Interviewer: What surface does this minibinder cover?

Designer: A patch on stage III sporulation protein AA from Sulfobacillus, where the end of a helix lies beside strands and loops near the C terminus. All structures and binding changes here are computed, not measured.

Interviewer: The target sequence is: MEPWDFLPRRWKEKVQQLGPKHLANVEEVRFRLDRPVLCYGPNWSKALGDPEHDVLRQQDLDELVSILADHSLYARVEELRHAYLTLPGGHRVGIAGRAVWRDGVLSTMTDITGLNFRRAQDVYGAAQKVLNLFDTTQPIPSLLIAAPPRCGKTTLLRDLARHLSDGGERVAVVDERSELAGFYRGHYGFWLGMHTDVLDAWPKAEGIMAAIRTLGPDWVVVDEIGGPEDLQAVARALQAGVGVLASIHAGSYQQLEAIADPDLKGIRVSALFPAVAVISRRFGPGTVEELWQGHQQVWRLAS

The 72-residue starting binder is: MKLFRKPTPEQREAAREILEEIPDMTAEELLRLIYEHFVGQMMDPVSVDLDDPESRRRYFRLARRFLRELLR

Co-folded model of the target and the binder:
């Protein structure tokens, strides 16, 4: 099921008219009031229709919002705080609009001016190039995936979690934003392996600690480390002998080493993990640029 | 030159095809093909500077040797 399956027929048809090469690689369909509707892929964008004459009208946007209200709009307070909604199949809709604040929390949005239908892709084997860089006679170490946004960190983490689970490891996935497992109304959109438990919509720090205390995992998998509480929980997991797969926003190992967290008393994030993989979009999402083990670069893609 | 794994039949066929096409490739095209087919079949881990013409020539020499070794 694709994000455009939730669009009115006229927009779905325009997306499908992109041709099979572009359609296979669509990453986003972006609706902006009084602007052309745009599709984005890895290195391209295309307007749906004539960009000088075919612009999104208020009634088109209202129709889209009504469809989303039937599928997702009140799924969770946490989704609203992050200005997105979840669709079946793990897909997301980013929302641009005016926030309504009530009792100290985000209640809903009004005056919506934009919707971003983001395609979630599950790519079996996305981790294979990273896995190929490790010694196959040994278990992989705890691993930090460093990348800028939209480089395929989530797709890579999902396939790594699946790889570990398929190998018989007990895996706990802390899926704060429902991206790794694709949770929607009691169902997960992605297979993560028979030995995997998912803690959906848990804050990362609380979810990591809950998993360690109650699920007996061999591995904890988390999405993007965002702050000191997340990092402290990761450190506790590692100290308890639990493997950790995590990601962080950094475009190089050098950038990663420049990240300072005052709550960790100057301990660098790179010092917590025995291995760091840096990824990019150079040859597509999930391109492995660097592998570091023991603070030594053991592989890099030539540049 | 050090290899970590026995090449698959698919990797051997890719090596033959790449060797045949190398005279018409840029260094970036070769790098992309090496990445696509042979990650984990490491040439020497020392990186290559693709912005330096002499480094590019060395890269082509090392790549030819690596690919031929896969076919041995």
């Amino acid at each position: 099921m694709e994000p455009w399956d939730f669009l009115p027929r006229r927009w779905k048809e325009k997306v499908q008219q992109l041709g099979p090469k572009h359609l296979a690689n669509v990453e986003e369909v972006r609706f902006r009031l009084d602007r052309p509707v745009l599709c984005y892929g890895p290195n391209w964008s295309k307007a749906l229709g004539d960009p000088e004459h075919d612009v999104l009208r208020q009634q088109d946007l209202d129709e889209l919002v009504s469809i989303l209200a039937d599928h997702s709009l009140y799924a969770r307070v946490e989704e609203l705080r992050h200005a997105y909604l979840t669709l079946p199949g793990g897909h997301r809709v980013g929302i641009a609009g005016r926030a309504v604040w009530r009792d100290g929390v985000l209640s809903t949005m009004t005056d919506i001016t934009g919707l971003n239908f983001r395609r979630a892709q599950d790519v079996y084997g996305a981790a294979q190039k990273v896995l190929n860089l490790f010694d196959t006679t040994q278990p992989i170490p705890s691993l930090l995936i460093a990348a800028p946004p939209r480089c395929g960190k989530t797709t890579l983490l999902r396939d790594l979690a699946r790889h570990l689970s398929d190998g018989g490891e007990r895996v706990a996935v802390v899926d704060e934003r429902s991206e790794l497992a694709g949770f929607y109304r009691g169902h997960y959109g992605f297979w993560l392996g028979m030995h995997t438990d998912v803690l959906d919509a848990w804050p990362k720090a609380e979810g990591i600690m809950a998993a360690i205390r109650t699920l007996g995992p061999d591995w904890v998998v988390v999405d993007e480390i965002g702050g000191p509480e997340d990092l402290q929980a990761v450190a506790r997991a590692l100290q308890a002998g639990v493997g950790v797969l995590a990601s962080i926003h950094a475009g190089s190992y050098q950038q990663l080493e420049a990240i300072a967290d005052p709550d960790l008393k100057g301990i660098r994030v790179s010092a917590l993990f025995p291995a760091v993989a840096v990824i990019s979009r150079r040859f597509g999402p999930g391109t492995v640029e660097e592998l570091w083990q023991g603070h030594q670069q053991v592989w890099r893609l030539a540049s | 030159m050090k290899l970590f794994r026995k090449p698959t039949p698919e990797q051997r066929e890719a090596a033959r095809e790449i060797l045949e096409e190398i005279p018409d490739m840029t260094a970036e095209e070769l790098l992309r093909l090496i990445y696509e087919h042979f990650v984990g079949q490491m040439m020497d881990p020392v990186s290559v500077d693709l912005d330096d013409p002499e480094s590019r020539r060395r890269y082509f020499r090392l790549a030819r040797r690596f690919l031929r070794e896969l076919l041995r």

How do they meet?

Designer: On the binder's second helix, Leu31, Arg32 and Tyr35 gather around target Phe283. Binder loop residues Arg5 and Val39 hold the target's helix end, around Asn132.

Interviewer: What does tyrosine in place of Glu36, on the second helix, do?

Designer: It is predicted to be deleterious. Glu36 only grazes target Lys129, yet the mutant has no reliable pose. Losing a negative charge near that lysine may matter. The starting design remains the running best.

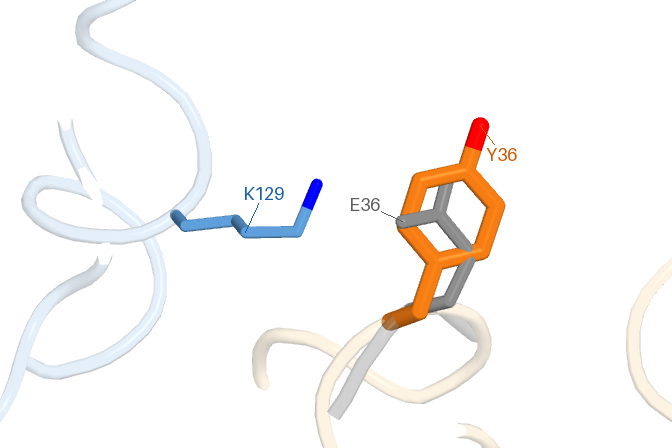
Tyrosine in place of Glu36, overlaid on the earlier pose near target Lys129, with the old side chain gray, the new one orange and target residues blue. Here and below, any dashes link polar atoms that lie close in one sampled model; some don't hold up in repeat predictions, and the text doesn't count them.

Interviewer: And arginine in place of Phe4, in the N-terminal loop?

Designer: Predicted binding is improved. Phenylalanine has no stable contact, whereas arginine hydrogen-bonds to the backbone of target Leu133 and Phe134. Helix ends often expose carbonyl oxygens, which probably suit its guanidinium group. This mutant becomes the running best.

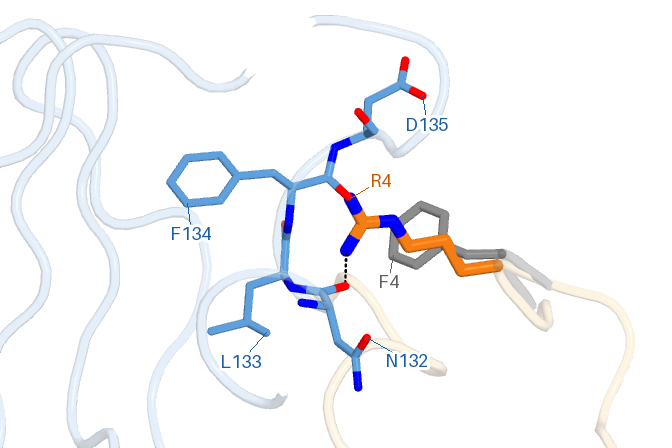
Arginine in place of Phe4, with target Asn132, Leu133, Phe134 and Asp135.

Interviewer: Next door, what about lysine in place of Arg5?

Designer: That is expected to reduce affinity. Arg5 rests against target Asn132 and bonds to the backbone there and at Phe134, while the lysine mutant cannot be placed with confidence. Charge alone seems insufficient without arginine's broad array of hydrogen-bond donors. Arg5 stays.

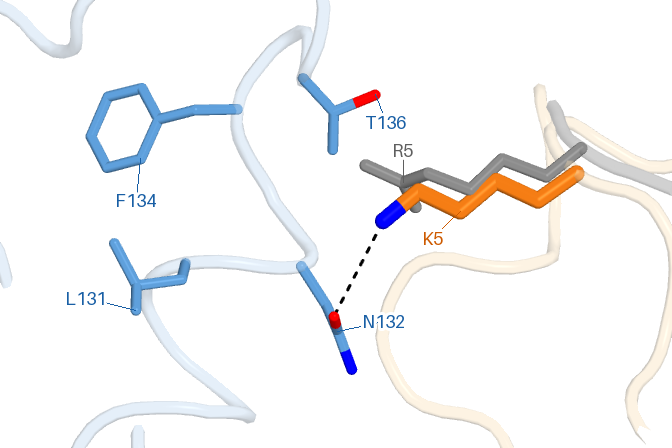
Lysine in place of Arg5, with target Leu131, Asn132, Phe134 and Thr136.

Interviewer: How does glycine in place of Val48 fare, in the loop after the second helix?

Designer: It is predicted to be beneficial, and is carried forward. Valine's packing against target Ala302 gives way to a hydrogen bond from the glycine backbone to target Ser303. Backbone placement may count for more here than side-chain contact.

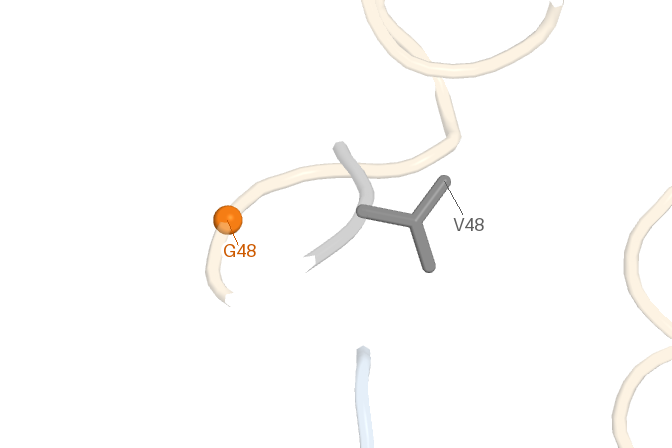
Glycine in place of Val48, with the old binder overlaid on the new pose.

Interviewer: Suppose methionine goes in place of Arg4, glutamine in place of Arg5 and tyrosine in place of loop residue Val46?

Designer: Predicted binding is greatly reduced, so none is kept. Met4 loses the bond to target Leu133, and Gln5 merely brushes target Asn132. Tyr46 gives up a slight contact with target Ala302, and binder Gly48 loses its bond to target Ser303. The missing arginines are plausible causes, but the effects cannot be separated.

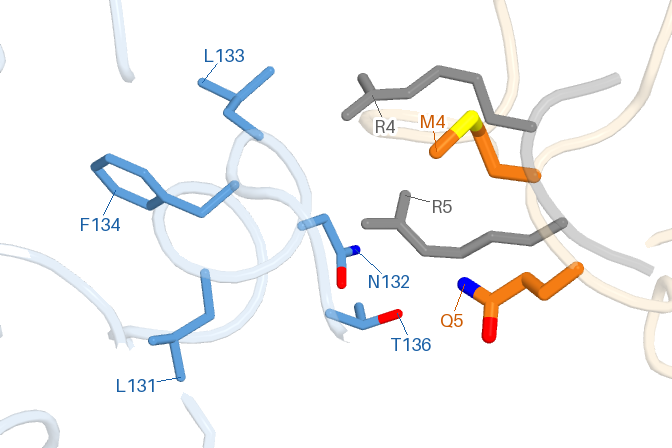
Glutamine in place of Arg5 and methionine in place of Arg4, with target Leu131 to Phe134 and Thr136.

Interviewer: What about arginine in place of Glu20, lysine in place of Arg32 and leucine in place of Val46?

Designer: Together they are expected to enhance affinity, giving a new running best. Position 20, on the first helix, has no lasting target contact either way. Lys32 lies against target Phe283 as arginine does, and Leu46 skims target Arg300 as well as Ala302. Elsewhere, binder Arg4 regains a bond to target Phe134, absent from the preceding running best, and Gly48 now pairs with target Ser303 backbone to backbone. No single substitution can take the credit.

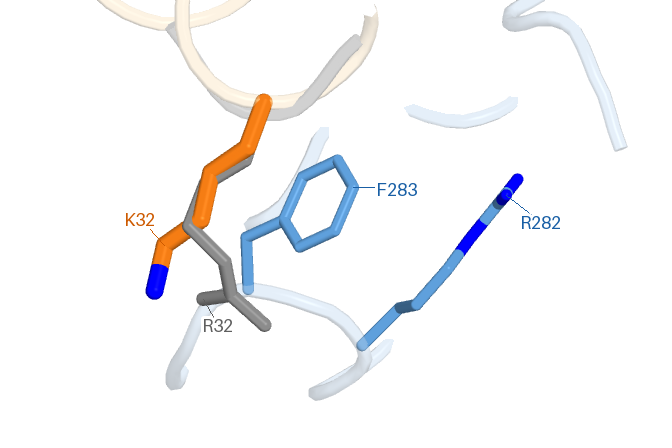
Lysine in place of Arg32, with target Arg282 and Phe283.

Interviewer: And asparagine in place of Asp52?

Designer: That is predicted to be neutral. Neither residue engages the target from this loop position, which may be why the charge matters little. The running best keeps Asp52.

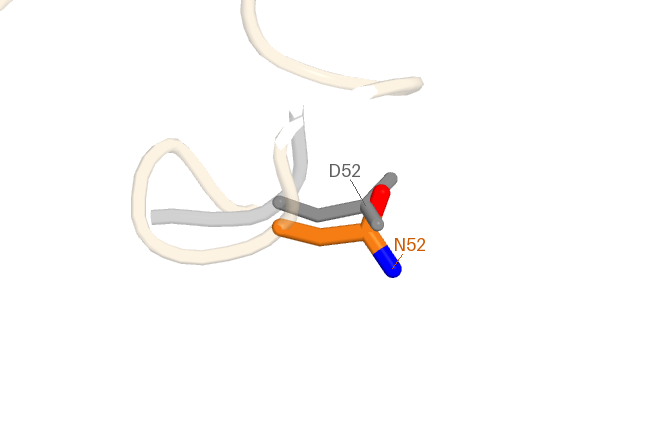
Asparagine in place of Asp52, with no target residue near enough to draw.

Interviewer: What happens with leucine in place of Gly48?

Designer: Predicted binding is reduced. The backbone pairing with target Ser303 disappears, leaving leucine in glancing contact with target Ala302 and Ser303. Binder Pro45 also comes off target Trp299, and binder Leu50 off Ala302, suggesting that the loop shifts. This mutant is set aside.

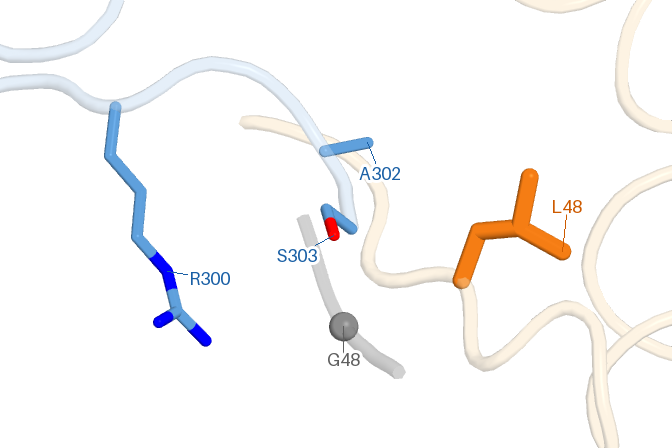
Leucine in place of Gly48, with target Arg300, Ala302 and Ser303.

Interviewer: And tryptophan in place of Asp44, aspartate in place of Ser47 and leucine in place of Gly48, all in that loop?

Designer: The combination is predicted to be beneficial and becomes the running best. Position 48 trades its backbone bond with target Ser303 for one with Arg300. Trp44, like the aspartate it replaces, makes no consistent contact, and Asp47 touches target Arg300 less than serine does. Binder Met43 and Leu46 take over from Pro45 against target Trp299, and Leu46 also meets target Gln297. Since leucine alone at position 48 lowers predicted binding, its neighbours probably let the loop settle differently.

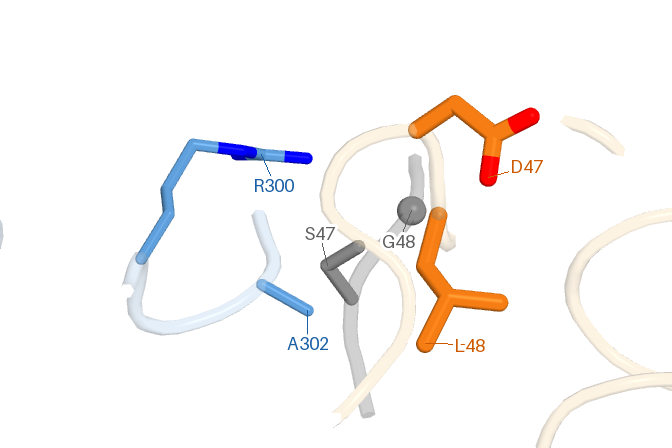
Leucine in place of Gly48 and aspartate in place of Ser47, with target Arg300 and Ala302.

Interviewer: How about alanine in place of Leu31, serine in place of Lys32 and proline in place of Val39?

Designer: They are expected to reduce affinity sharply, and are dropped. In the running best, Leu31 nestles against target Phe283, Leu301 and Ala302, with Lys32 also on Phe283. Val39 contacts target Lys129 and Leu133, and its backbone bonds to Asn132. The mutant has no dependable pose. Shorter side chains offer less packing and proline constrains the backbone, so any of the three could contribute.

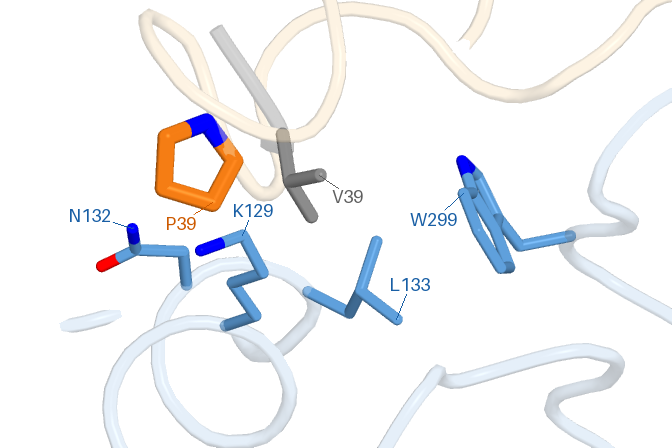
Proline in place of Val39, overlaid on the earlier pose, with target Lys129, Asn132, Leu133 and Trp299.

Interviewer: What does glutamine in place of Glu28, on the second helix, do?

Designer: It is predicted to be strongly deleterious, so Glu28 stays. Glutamate lightly touches target Phe283, and glutamine just as lightly touches target Arg282 and Ser303. These contacts don't explain so large a change, though lost attraction to Arg282 is possible.

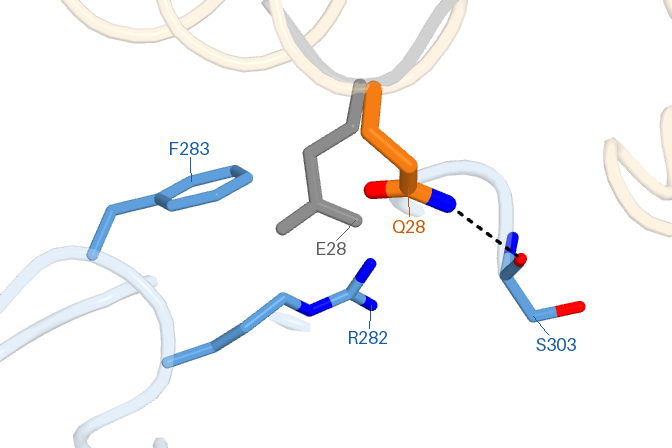
Glutamine in place of Glu28, with target Arg282, Phe283 and Ser303.

Interviewer: And leucine in place of Tyr35?

Designer: Predicted binding is much reduced. Tyr35 sits among target Lys129, Phe283, Thr287, Trp299 and Leu301, and hydrogen-bonds to the backbone of Val288. With leucine, no convincing pose emerges. A hydrophobic side chain lacking the ring and hydroxyl apparently falls short, and tyrosine is retained.

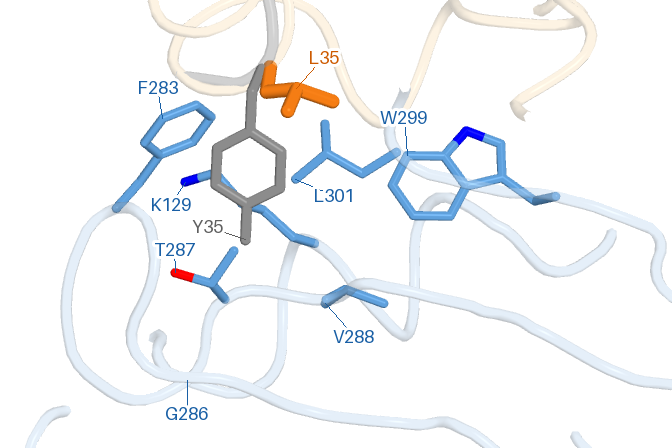
Leucine in place of Tyr35, overlaid on the earlier pose, with target residues including Phe283, Val288 and Trp299.

Interviewer: What comes of phenylalanine in place of Arg4, with glutamate in place of Asp47 and isoleucine in place of Leu50, all in loops?

Designer: This trio is predicted to be strongly deleterious and is not kept. Arg4 bonds to the backbone of target Asn132 and Leu133, Asp47 grazes target Arg300, and Leu50 lies on target Ala302 while pairing backbones with Ser303. The mutant has no reliable pose. Phenylalanine cannot make arginine's bonds, but the other substitutions may share the blame.

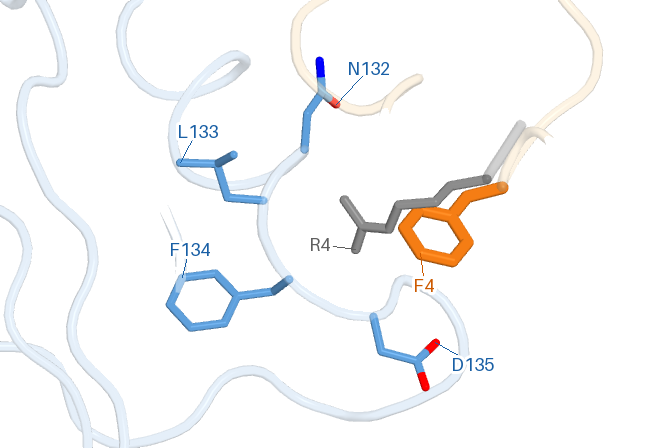
Phenylalanine in place of Arg4, overlaid on the earlier pose, with target Asn132 to Asp135.

Interviewer: What about glutamate in place of Tyr35?

Designer: That is expected to reduce affinity greatly, and the running best stands. Without the tyrosine that lies against target Phe283 and bonds to the backbone of target Val288, the binder's placement is again uncertain. Glutamate is polar, but its side chain normally cannot donate a hydrogen bond, and it would probably bury a charge where the ring fits.

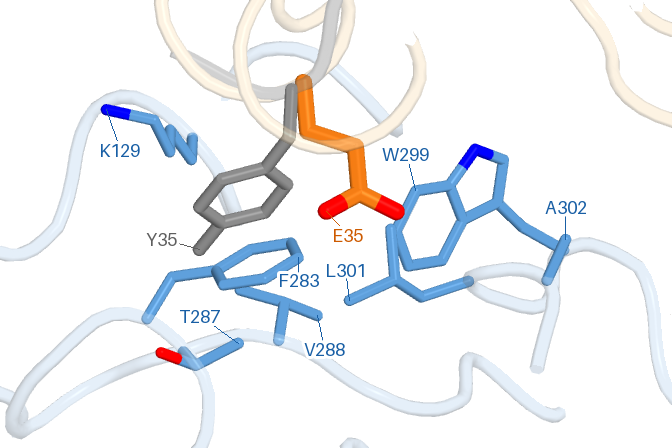
Glutamate in place of Tyr35, overlaid on the earlier pose, with target residues including Lys129, Phe283 and Val288.

Interviewer: How does lysine in place of Arg4 fare?

Designer: It is predicted to be deleterious, so Arg4 stays. Lysine loses the bonds to the backbone of target Asn132 and Leu133, and binder Met43 leaves target Trp299. As at position 5, the guanidinium group seems to matter beyond its charge.

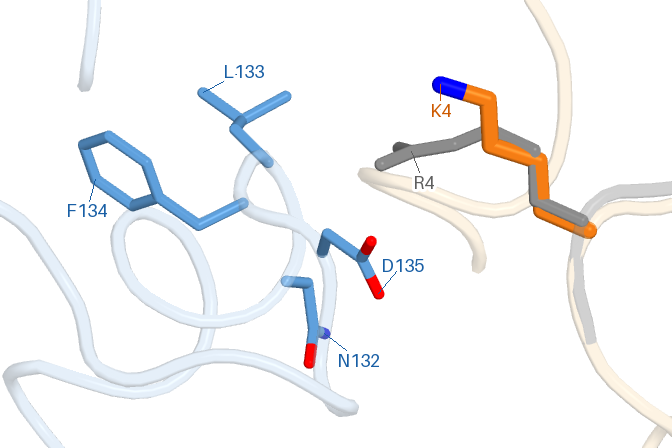
Lysine in place of Arg4, with target Asn132 to Asp135.

Interviewer: Which design is best overall?

Designer: The one carrying Arg4, Arg20, Lys32, Trp44, Leu46, Asp47 and Leu48. Its predicted binding is far better than the start's, with a confidently modelled interface. Its sequence is: MKLRRKPTPEQREAAREILREIPDMTAEELLKLIYEHFVGQMMWPLDLDLDDPESRRRYFRLARRFLRELLR

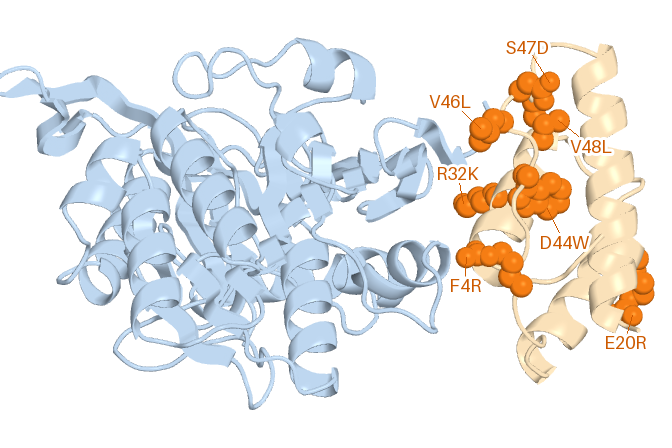
The final complex, with the target pale blue, the binder pale orange and side chains that differ from the start as orange spheres.

Interviewer: What does this target want from a binder?

Designer: The predictions favor arginines at binder positions 4 and 5, bonding to the target backbone from Asn132 to Phe134, and tyrosine at 35, combining ring packing with a bond to target Val288. Around these, they favor hydrophobic side chains at 31 and 39, a long side chain at 32, and a loop that brings Met43 and Leu46 onto target Trp299 while its backbone bonds to target Arg300 and Ser303. They disfavor lysine at 4 or 5, losing the ring at 35, glutamine at 28, tyrosine at 36, and leucine at 48 without the accompanying loop substitutions.